# Fitting a minibinder to an Mrr domain protein

The surface this binder covers has a helical face mixing charged and greasy side chains, a short exposed strand, and the loops around them. It belongs to a restriction endonuclease type IV Mrr domain-containing protein from Gammaproteobacteria.

The target sequence is MLSNKVLDWMNKTGFPLEMKTALSFRKHSFDVYQSHCYKDYDSDKGREIDVLAIHIDQNSTGITDVSFVMECKASKKPWVVLKGEVLSDSYHRLNSFCIASDKGREAFVDKLMDHGLEHIRDYTETSKYAGYDFRQAMGGDHDPAYSAAVGVIKACLGYIQDRTHDLPDRLCYCFPVIVVDSPLFECSLNDSGELELQEVQRSCFNFSSYHPERVSTSVTVMTKTELDTFANDAEKIAVSIRKEFTERDKELFDKLRNRT

The 82-residue binder starts as MSSSLSPYELELLEDGVEVFNFYSKHHDYVDDEDIIEGDKMITKIYDAIDNDKSNDEIRELLKEFLKHVYDVVFGFRRRRRR

The two are predicted to dock like this:
Amino acid sequence: MLSNKVLDWMNKTGFPLEMKTALSFRKHSFDVYQSHCYKDYDSDKGREIDVLAIHIDQNSTGITDVSFVMECKASKKPWVVLKGEVLSDSYHRLNSFCIASDKGREAFVDKLMDHGLEHIRDYTETSKYAGYDFRQAMGGDHDPAYSAAVGVIKACLGYIQDRTHDLPDRLCYCFPVIVVDSPLFECSLNDSGELELQEVQRSCFNFSSYHPERVSTSVTVMTKTELDTFANDAEKIAVSIRKEFTERDKELFDKLRNRT
Amino acid sequence: MSSSLSPYELELLEDGVEVFNFYSKHHDYVDDEDIIEGDKMITKIYDAIDNDKSNDEIRELLKEFLKHVYDVVFGFRRRRRR
């Protein structure tokens, strides 16, 4: 009887969703950590990342970091990504699809200047379909969608700070992700000015945070049924990022080896 | 003494200016300091083109502008503390 009460309590938490998220990523080339603690640079307090997946590449120096930070939101209420007008094809070439370290951003712009992002261009172009906002439908007094987005972005920033503390030149590419266990929708206006609502398993939205640092990036959101598909795609993205920045990563590796 | 950006580099410049101007009109995304700095970078690029500066110099100005746009619109920056 006690075990049933404990199980009932567990099923009311986010831990089952965290466990499923971690399981999906462990099927691929990731080191996966649950409830990973990081330093909150604002408050000197520890803060937990629900699921952290760090990409492993046996064929690289291991210096470049590609990571997925996932916030798991267990709720019975549905979620909605608000879709707006896509400005132009040129707009999404500059659109960020992840949060990067300082040197990661420099490398990204340098490769863009060299006639595009050969290995990752298709992934960066998907951001043109990003919504402009993310909300929980039929919600109560709080906006858990906003707090989830802020939380996952803070976690990405804290993780990058930890990875660059002793190696400021490290290339880091950190992807903010929200995982939900209730229905997810996209909502837009059609040409007639009527709302269209479509249930989806994965979406993304652009989000800006001003606390404590200003960050603007695309955030991926998905249902738990999409986890296995997304983990596979995340591995492909990570491999492609490593291909894109192979020369820069090797330059850093050689620079470190030559310091005596 | 004649210099020019490639067609691709001109496209990047135009894309960057378009994105920057769009977001600078929506003050919720862009601080006044960032707008002023971005406008100065744009002016420097076009002045460099008009004065036939070297391709290397113009490319570096474009690179710095695109980094600024990336940081303002899509990247992250630490706020200045007082």

Its first helix lies along the target's Ser90 to Leu94 and reaches Leu112 and Met113. Its third helix follows the target's Arg105 to Asp114 and ends beside Arg214 to Ser216. However plausible they look, all structures and binding effects here are predicted, not measured.

Each round makes replacements in the parent, the best binder so far, and is judged against it.

## The binder's helices over the target's loop and strand

What happens when p.Gly16Arg and p.Tyr23Phe are made together? The variant comes out behind in the prediction, with no reliable pose. In the parent, Gly16 grazes the target's Leu94, while Tyr23 rests on and hydrogen bonds to the target's Tyr91. Arginine may crowd the first site, and phenylalanine lacks the hydroxyl used at the second. Either could matter.

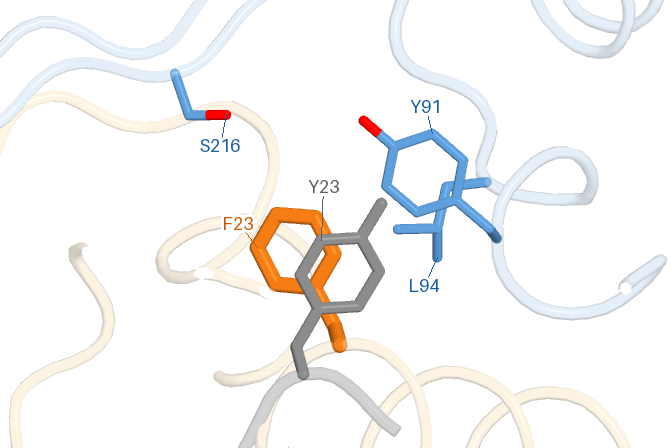
The site of p.Tyr23Phe near the target's Tyr91, Leu94 and Ser216, with the old side chain gray, the new one orange and target residues blue. Dashes in these pictures mark polar contacts in a single prediction; a bond that most other predictions lack is treated as absent in the text.

What does one extra carbon do in p.Val73Leu? It brings a predicted gain, and this design becomes the parent. Val73 makes a backbone hydrogen bond to the target's Ser216, whereas Leu73 only brushes Arg214 and Ser216, so local contacts do not explain the result. The binder may settle differently, since its Tyr70 now hydrogen bonds to the target's backbone at Arg93 and Leu94.

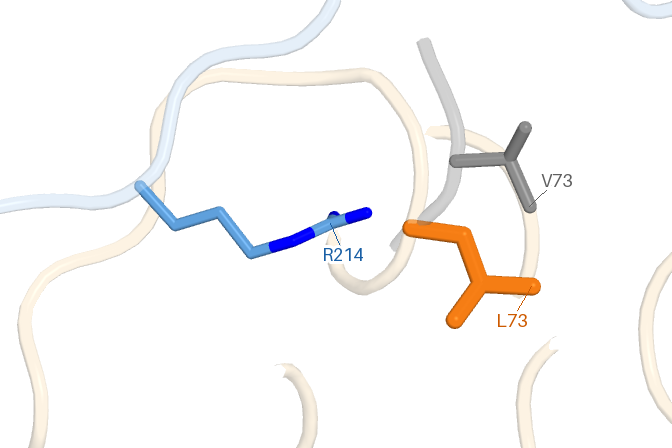
p.Val73Leu beside the target's Arg214.

How does p.Arg77Tyr fare in the fourth helix? It is predicted to bind worse. Arg77 hardly meets the target's Glu213 and Arg214, and Tyr77 hardly meets Asp102. The cost may be indirect: the binder's Phe76 trades the target's Leu157 for Ile99, and Tyr70 loses its bond to the Arg93 backbone.

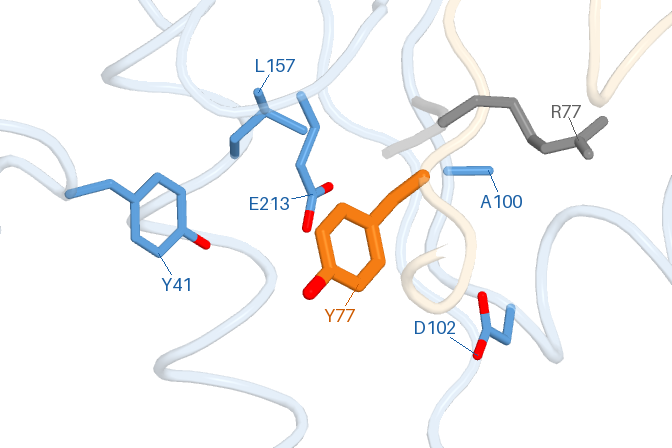
p.Arg77Tyr with the target's Asp102, Leu157 and Glu213, the old binder laid onto the new pose.

And p.Leu12Phe with p.Phe74Arg? The predicted loss is large, and no dependable pose emerges. Leu12 normally sits against the target's Leu112 and Met113, and Phe74 against Tyr91, Leu94 and Ser96. A ring may be too bulky for the first patch, or a positive charge unwelcome in the largely nonpolar second.

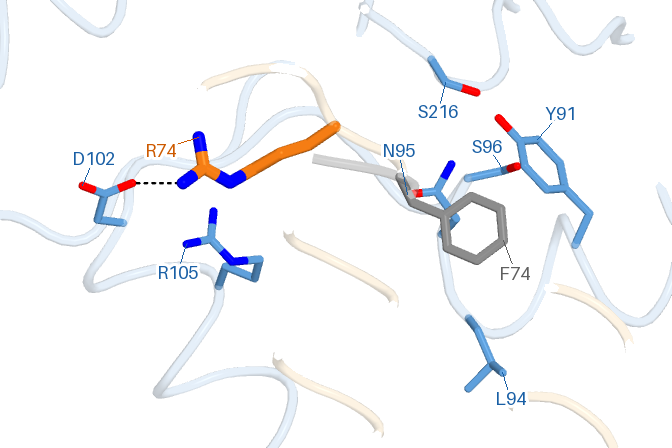
The site of p.Phe74Arg among the target's Tyr91, Leu94, Ser96 and Arg105.

## The third helix and the binder's loops

Where do p.Tyr29Phe and p.Phe74Gln take us? The modelled interaction gets stronger, and both are kept. Tyr29 leans on the target's Arg214, but Phe29 spreads across Ser208, Arg214, Val215 and Ser216. Gln74 leaves the old phenylalanine site, packs against the target's Ile99 and Arg105, and hydrogen bonds to the backbone of Cys98 and Ala100. An amide is well suited to exposed backbone, though the two replacements cannot be credited separately.

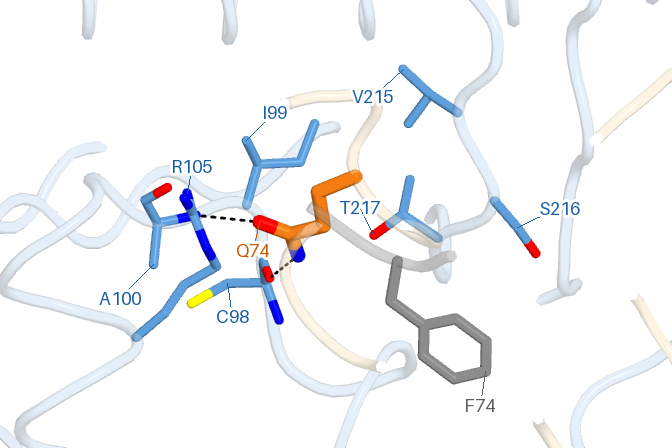
p.Phe74Gln by the target's Cys98, Ile99, Ala100 and Arg105, the old binder laid onto the new pose.

What follows from p.Lys63Pro and p.Asp71Asn? This variant is expected to be a much weaker binder, and its placement is uncertain. The parent's Lys63 lies along the target's Val109 and Met113 and pairs with Asp110, while Asp71 forms a salt bridge with the target's Arg105. Both charges are removed, and proline probably disrupts the helix too.

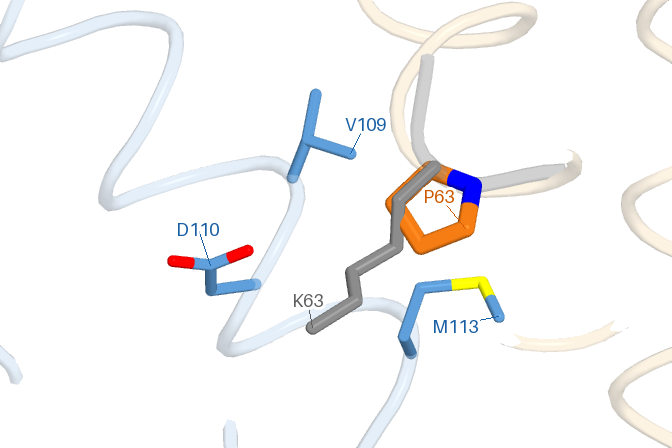
p.Lys63Pro near the target's Val109, Asp110 and Met113, the variant laid onto the earlier design's pose.

Suppose we combine p.Leu73Val and p.Gly75Met? The design falls far behind in the prediction and finds no convincing pose. By now Leu73 packs against the target's Asn95, and the backbones of Leu73 and Gly75 hydrogen bond to those of the target's Ser216 and Arg214. Valine undoes an earlier predicted gain, and methionine may not fit where glycine lets the chains approach so closely.

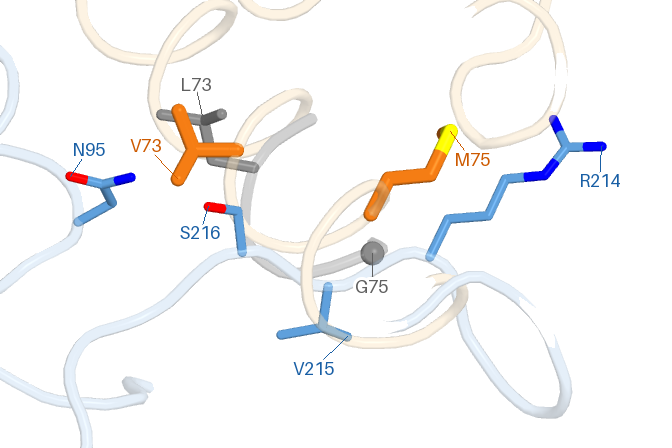
p.Leu73Val and p.Gly75Met by the target's Asn95 and Arg214 to Ser216, the variant laid onto the earlier design's pose.

What comes of p.Phe29Met with p.Lys63Ser? The modelled interaction gets weaker. Met29 holds no lasting contact where the flat ring covers the target's Ser208 and Arg214 to Ser216. Ser63 still touches the target's Met113 but gives up Val109 and Asp110. The binder's Lys67 takes over the salt bridge to Asp110, at the expense of its own with Asp102.

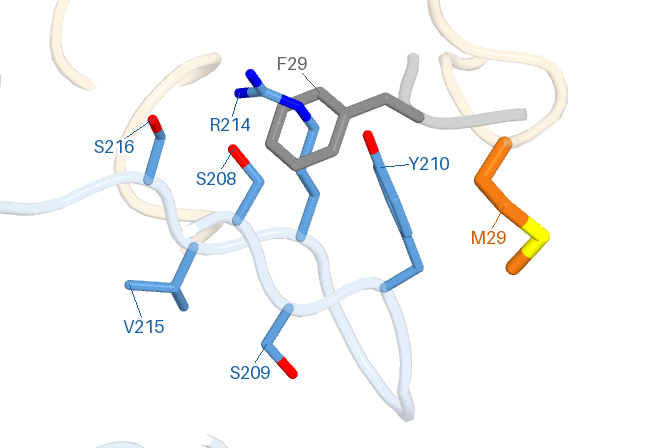
p.Phe29Met over the target's Ser208, Tyr210 and Arg214 to Ser216.

## The first helix and the target's Ser88 to Arg93

How much do p.Val19Ser and p.Asp71Glu matter? They produce a large predicted loss. Val19 packs against the target's Tyr91, which the smaller, polar serine only skims. Glu71 keeps its charge yet loses the salt bridge to the target's Arg105, suggesting that side-chain length matters there as well.

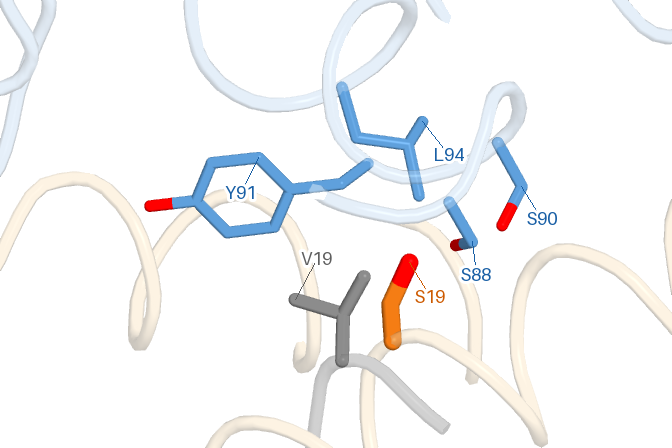
p.Val19Ser beside the target's Ser88, Ser90, Tyr91 and Leu94.

What about p.Asp15His alongside p.Lys63Val? This pair is predicted to bind far worse. Asp15 simply rests on the target's Ser90, whereas His15 also reaches Ser88 and hydrogen bonds to Ser90. Val63, however, keeps only the target's Met113, losing Val109 and the salt bridge to Asp110. That loss may outweigh the new bonds, although histidine is not tested alone.

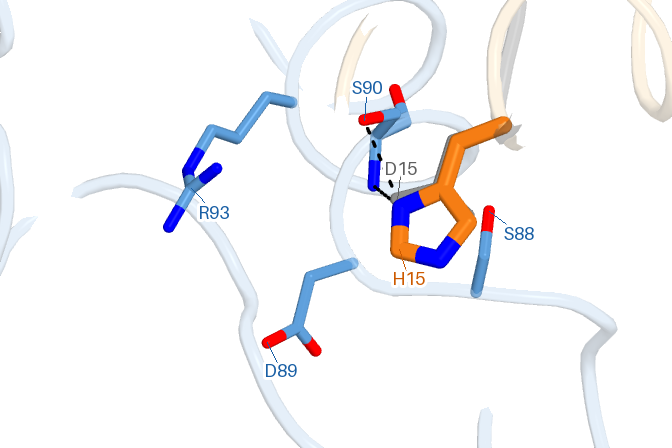
p.Asp15His facing the target's Ser88, Asp89, Ser90 and Arg93.

Now what if p.Asp15Glu accompanies p.Asp28Gly? The design comes out ahead in the prediction and becomes the parent. The longer Glu15 exchanges contact with the target's Ser90 for a salt bridge to Arg93. Asp28 only grazes the target's Tyr210 and Arg214, but Gly28 makes a backbone hydrogen bond to Arg214, perhaps because glycine frees the loop to bend. Either could account for the result.

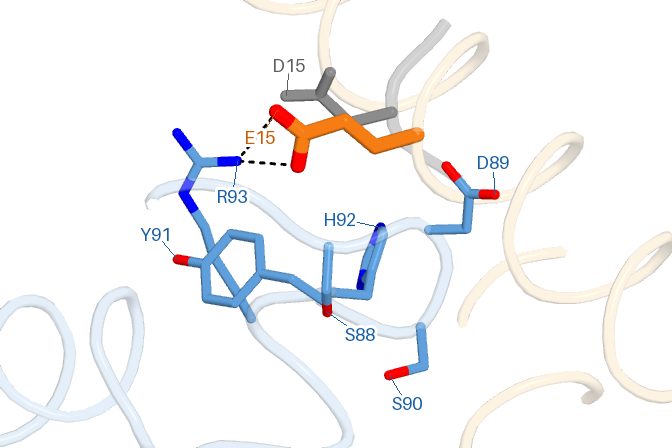
p.Asp15Glu along the target's Ser88 to Arg93.

What is the effect of p.Glu15Asp plus p.Gln74Met? The modelled interaction gets much weaker. Asp15 retains the salt bridge to the target's Arg93 and adds a hydrogen bond to Ser90. Met74 moves to the target's Ser96, abandoning Ile99 and the bonds to the Cys98 and Ala100 backbone. Since earlier parents carry Asp15, the missing amide is the likelier cause.

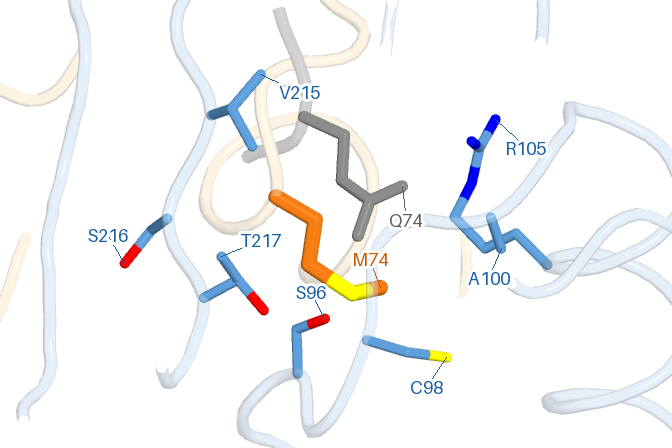
p.Gln74Met near the target's Ser96, Cys98, Ala100 and Arg105.

## The target's helical face and its edges

Do p.Phe22Glu and p.Lys67Leu shift the balance? Predicted binding is about the same, so the parent stays. Phe22 touches the target's Asp89 and Ser90, while Glu22 finds no steady partner. Leu67 packs against the target's Arg105, Glu106 and Val109, shedding both lysine's salt bridge to Asp102 and its repulsion from Arg105. These effects may cancel.

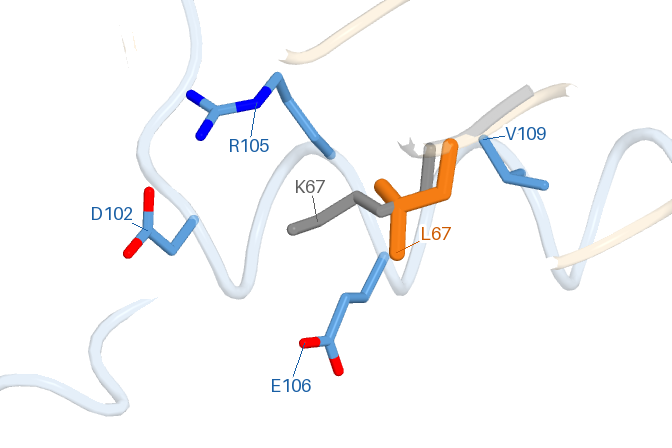
p.Lys67Leu against the target's Asp102, Arg105, Glu106 and Val109.

What happens on trimming side chains with p.Tyr70Phe and p.Phe76Ala? The result is expected to be a stronger binder, and both carry forward. Phe70 keeps the packing against the target's Leu94, Arg105 and Phe108, but lacks tyrosine's hydrogen bond to the Cys98 backbone. Ala76 loses the target's Leu157 and scarcely reaches Arg105. Lost contacts do not explain a predicted gain, though the fourth helix may reposition, as its Arg78 now lies against the target's Arg214.

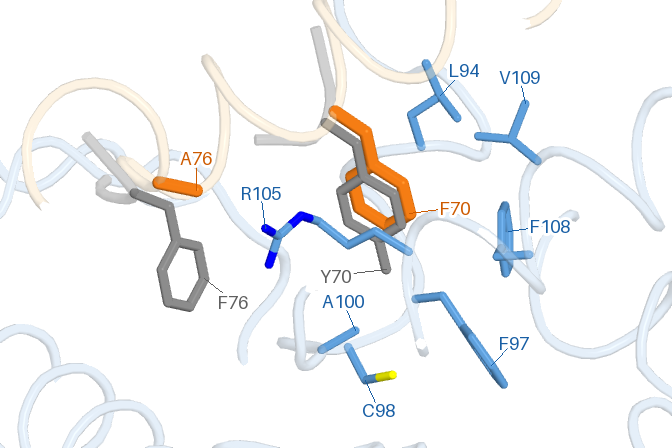
p.Tyr70Phe and p.Phe76Ala with the target's Leu94, Cys98, Arg105 and Phe108.

Where do p.Leu12Met and p.Glu15Arg leave things? The prediction is essentially level, and neither is kept. Met12 covers the target's Leu112 and Met113 as leucine does. Arg15 only brushes the target's His92, where Glu15 packs against it and pairs with Arg93. That salt bridge therefore seems dispensable, unless other changes compensate, such as a new one from the binder's Arg82 to the target's Asp42.

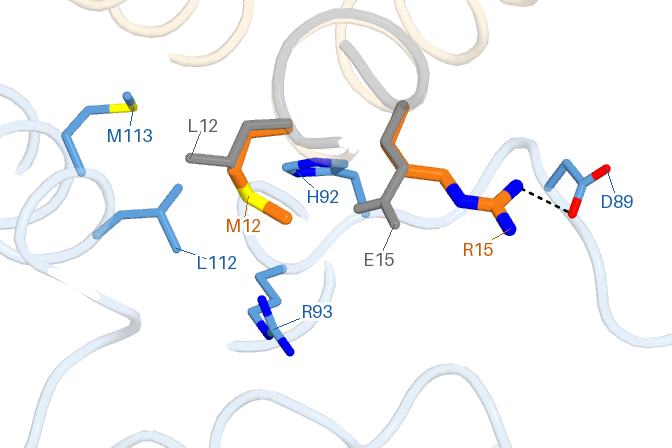
p.Leu12Met and p.Glu15Arg with the target's His92, Arg93, Leu112 and Met113.

## The whole interface

The best design carries p.Asp15Glu, p.Asp28Gly, p.Tyr29Phe, p.Tyr70Phe, p.Val73Leu, p.Phe74Gln and p.Phe76Ala. It is predicted to bind far better than the start, with a confidently modelled interface.

Its sequence is MSSSLSPYELELLEEGVEVFNFYSKHHGFVDDEDIIEGDKMITKIYDAIDNDKSNDEIRELLKEFLKHVFDVLQGARRRRRR

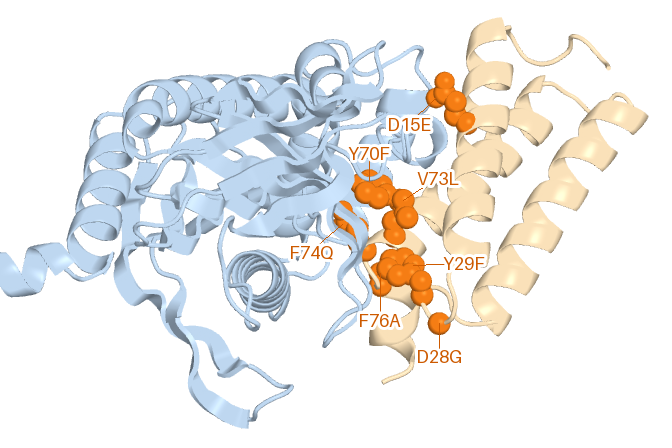
The final complex, with the target pale blue, the binder pale orange and side chains that differ from the start as orange spheres.

So what does this target want? The predictions favor nonpolar cover for its greasy patches: leucine or methionine at binder position 12 against Leu112 and Met113, and Phe70 against Leu94, Arg105 and Phe108. Along the target's Arg214 to Ser216, they favor the ring of Phe29, leucine over valine at 73, and glycines at 28 and 75 that offer backbone hydrogen bonds.

The favored polar groups are precisely placed: the binder's Gln74 at the backbone of the target's Cys98 and Ala100, Lys63 at Asp110, and Asp71 at Arg105. The binder's Val19 and Tyr23 also look worth keeping, while positions 15, 22 and 67 seem more tolerant, and 76 needs no large ring.

The predictions argue against tyrosine at 77 and, less certainly because these changes come in pairs, against shortening Lys63 or putting proline there, altering Asp71, enlarging Gly75, or placing arginine or methionine at 74.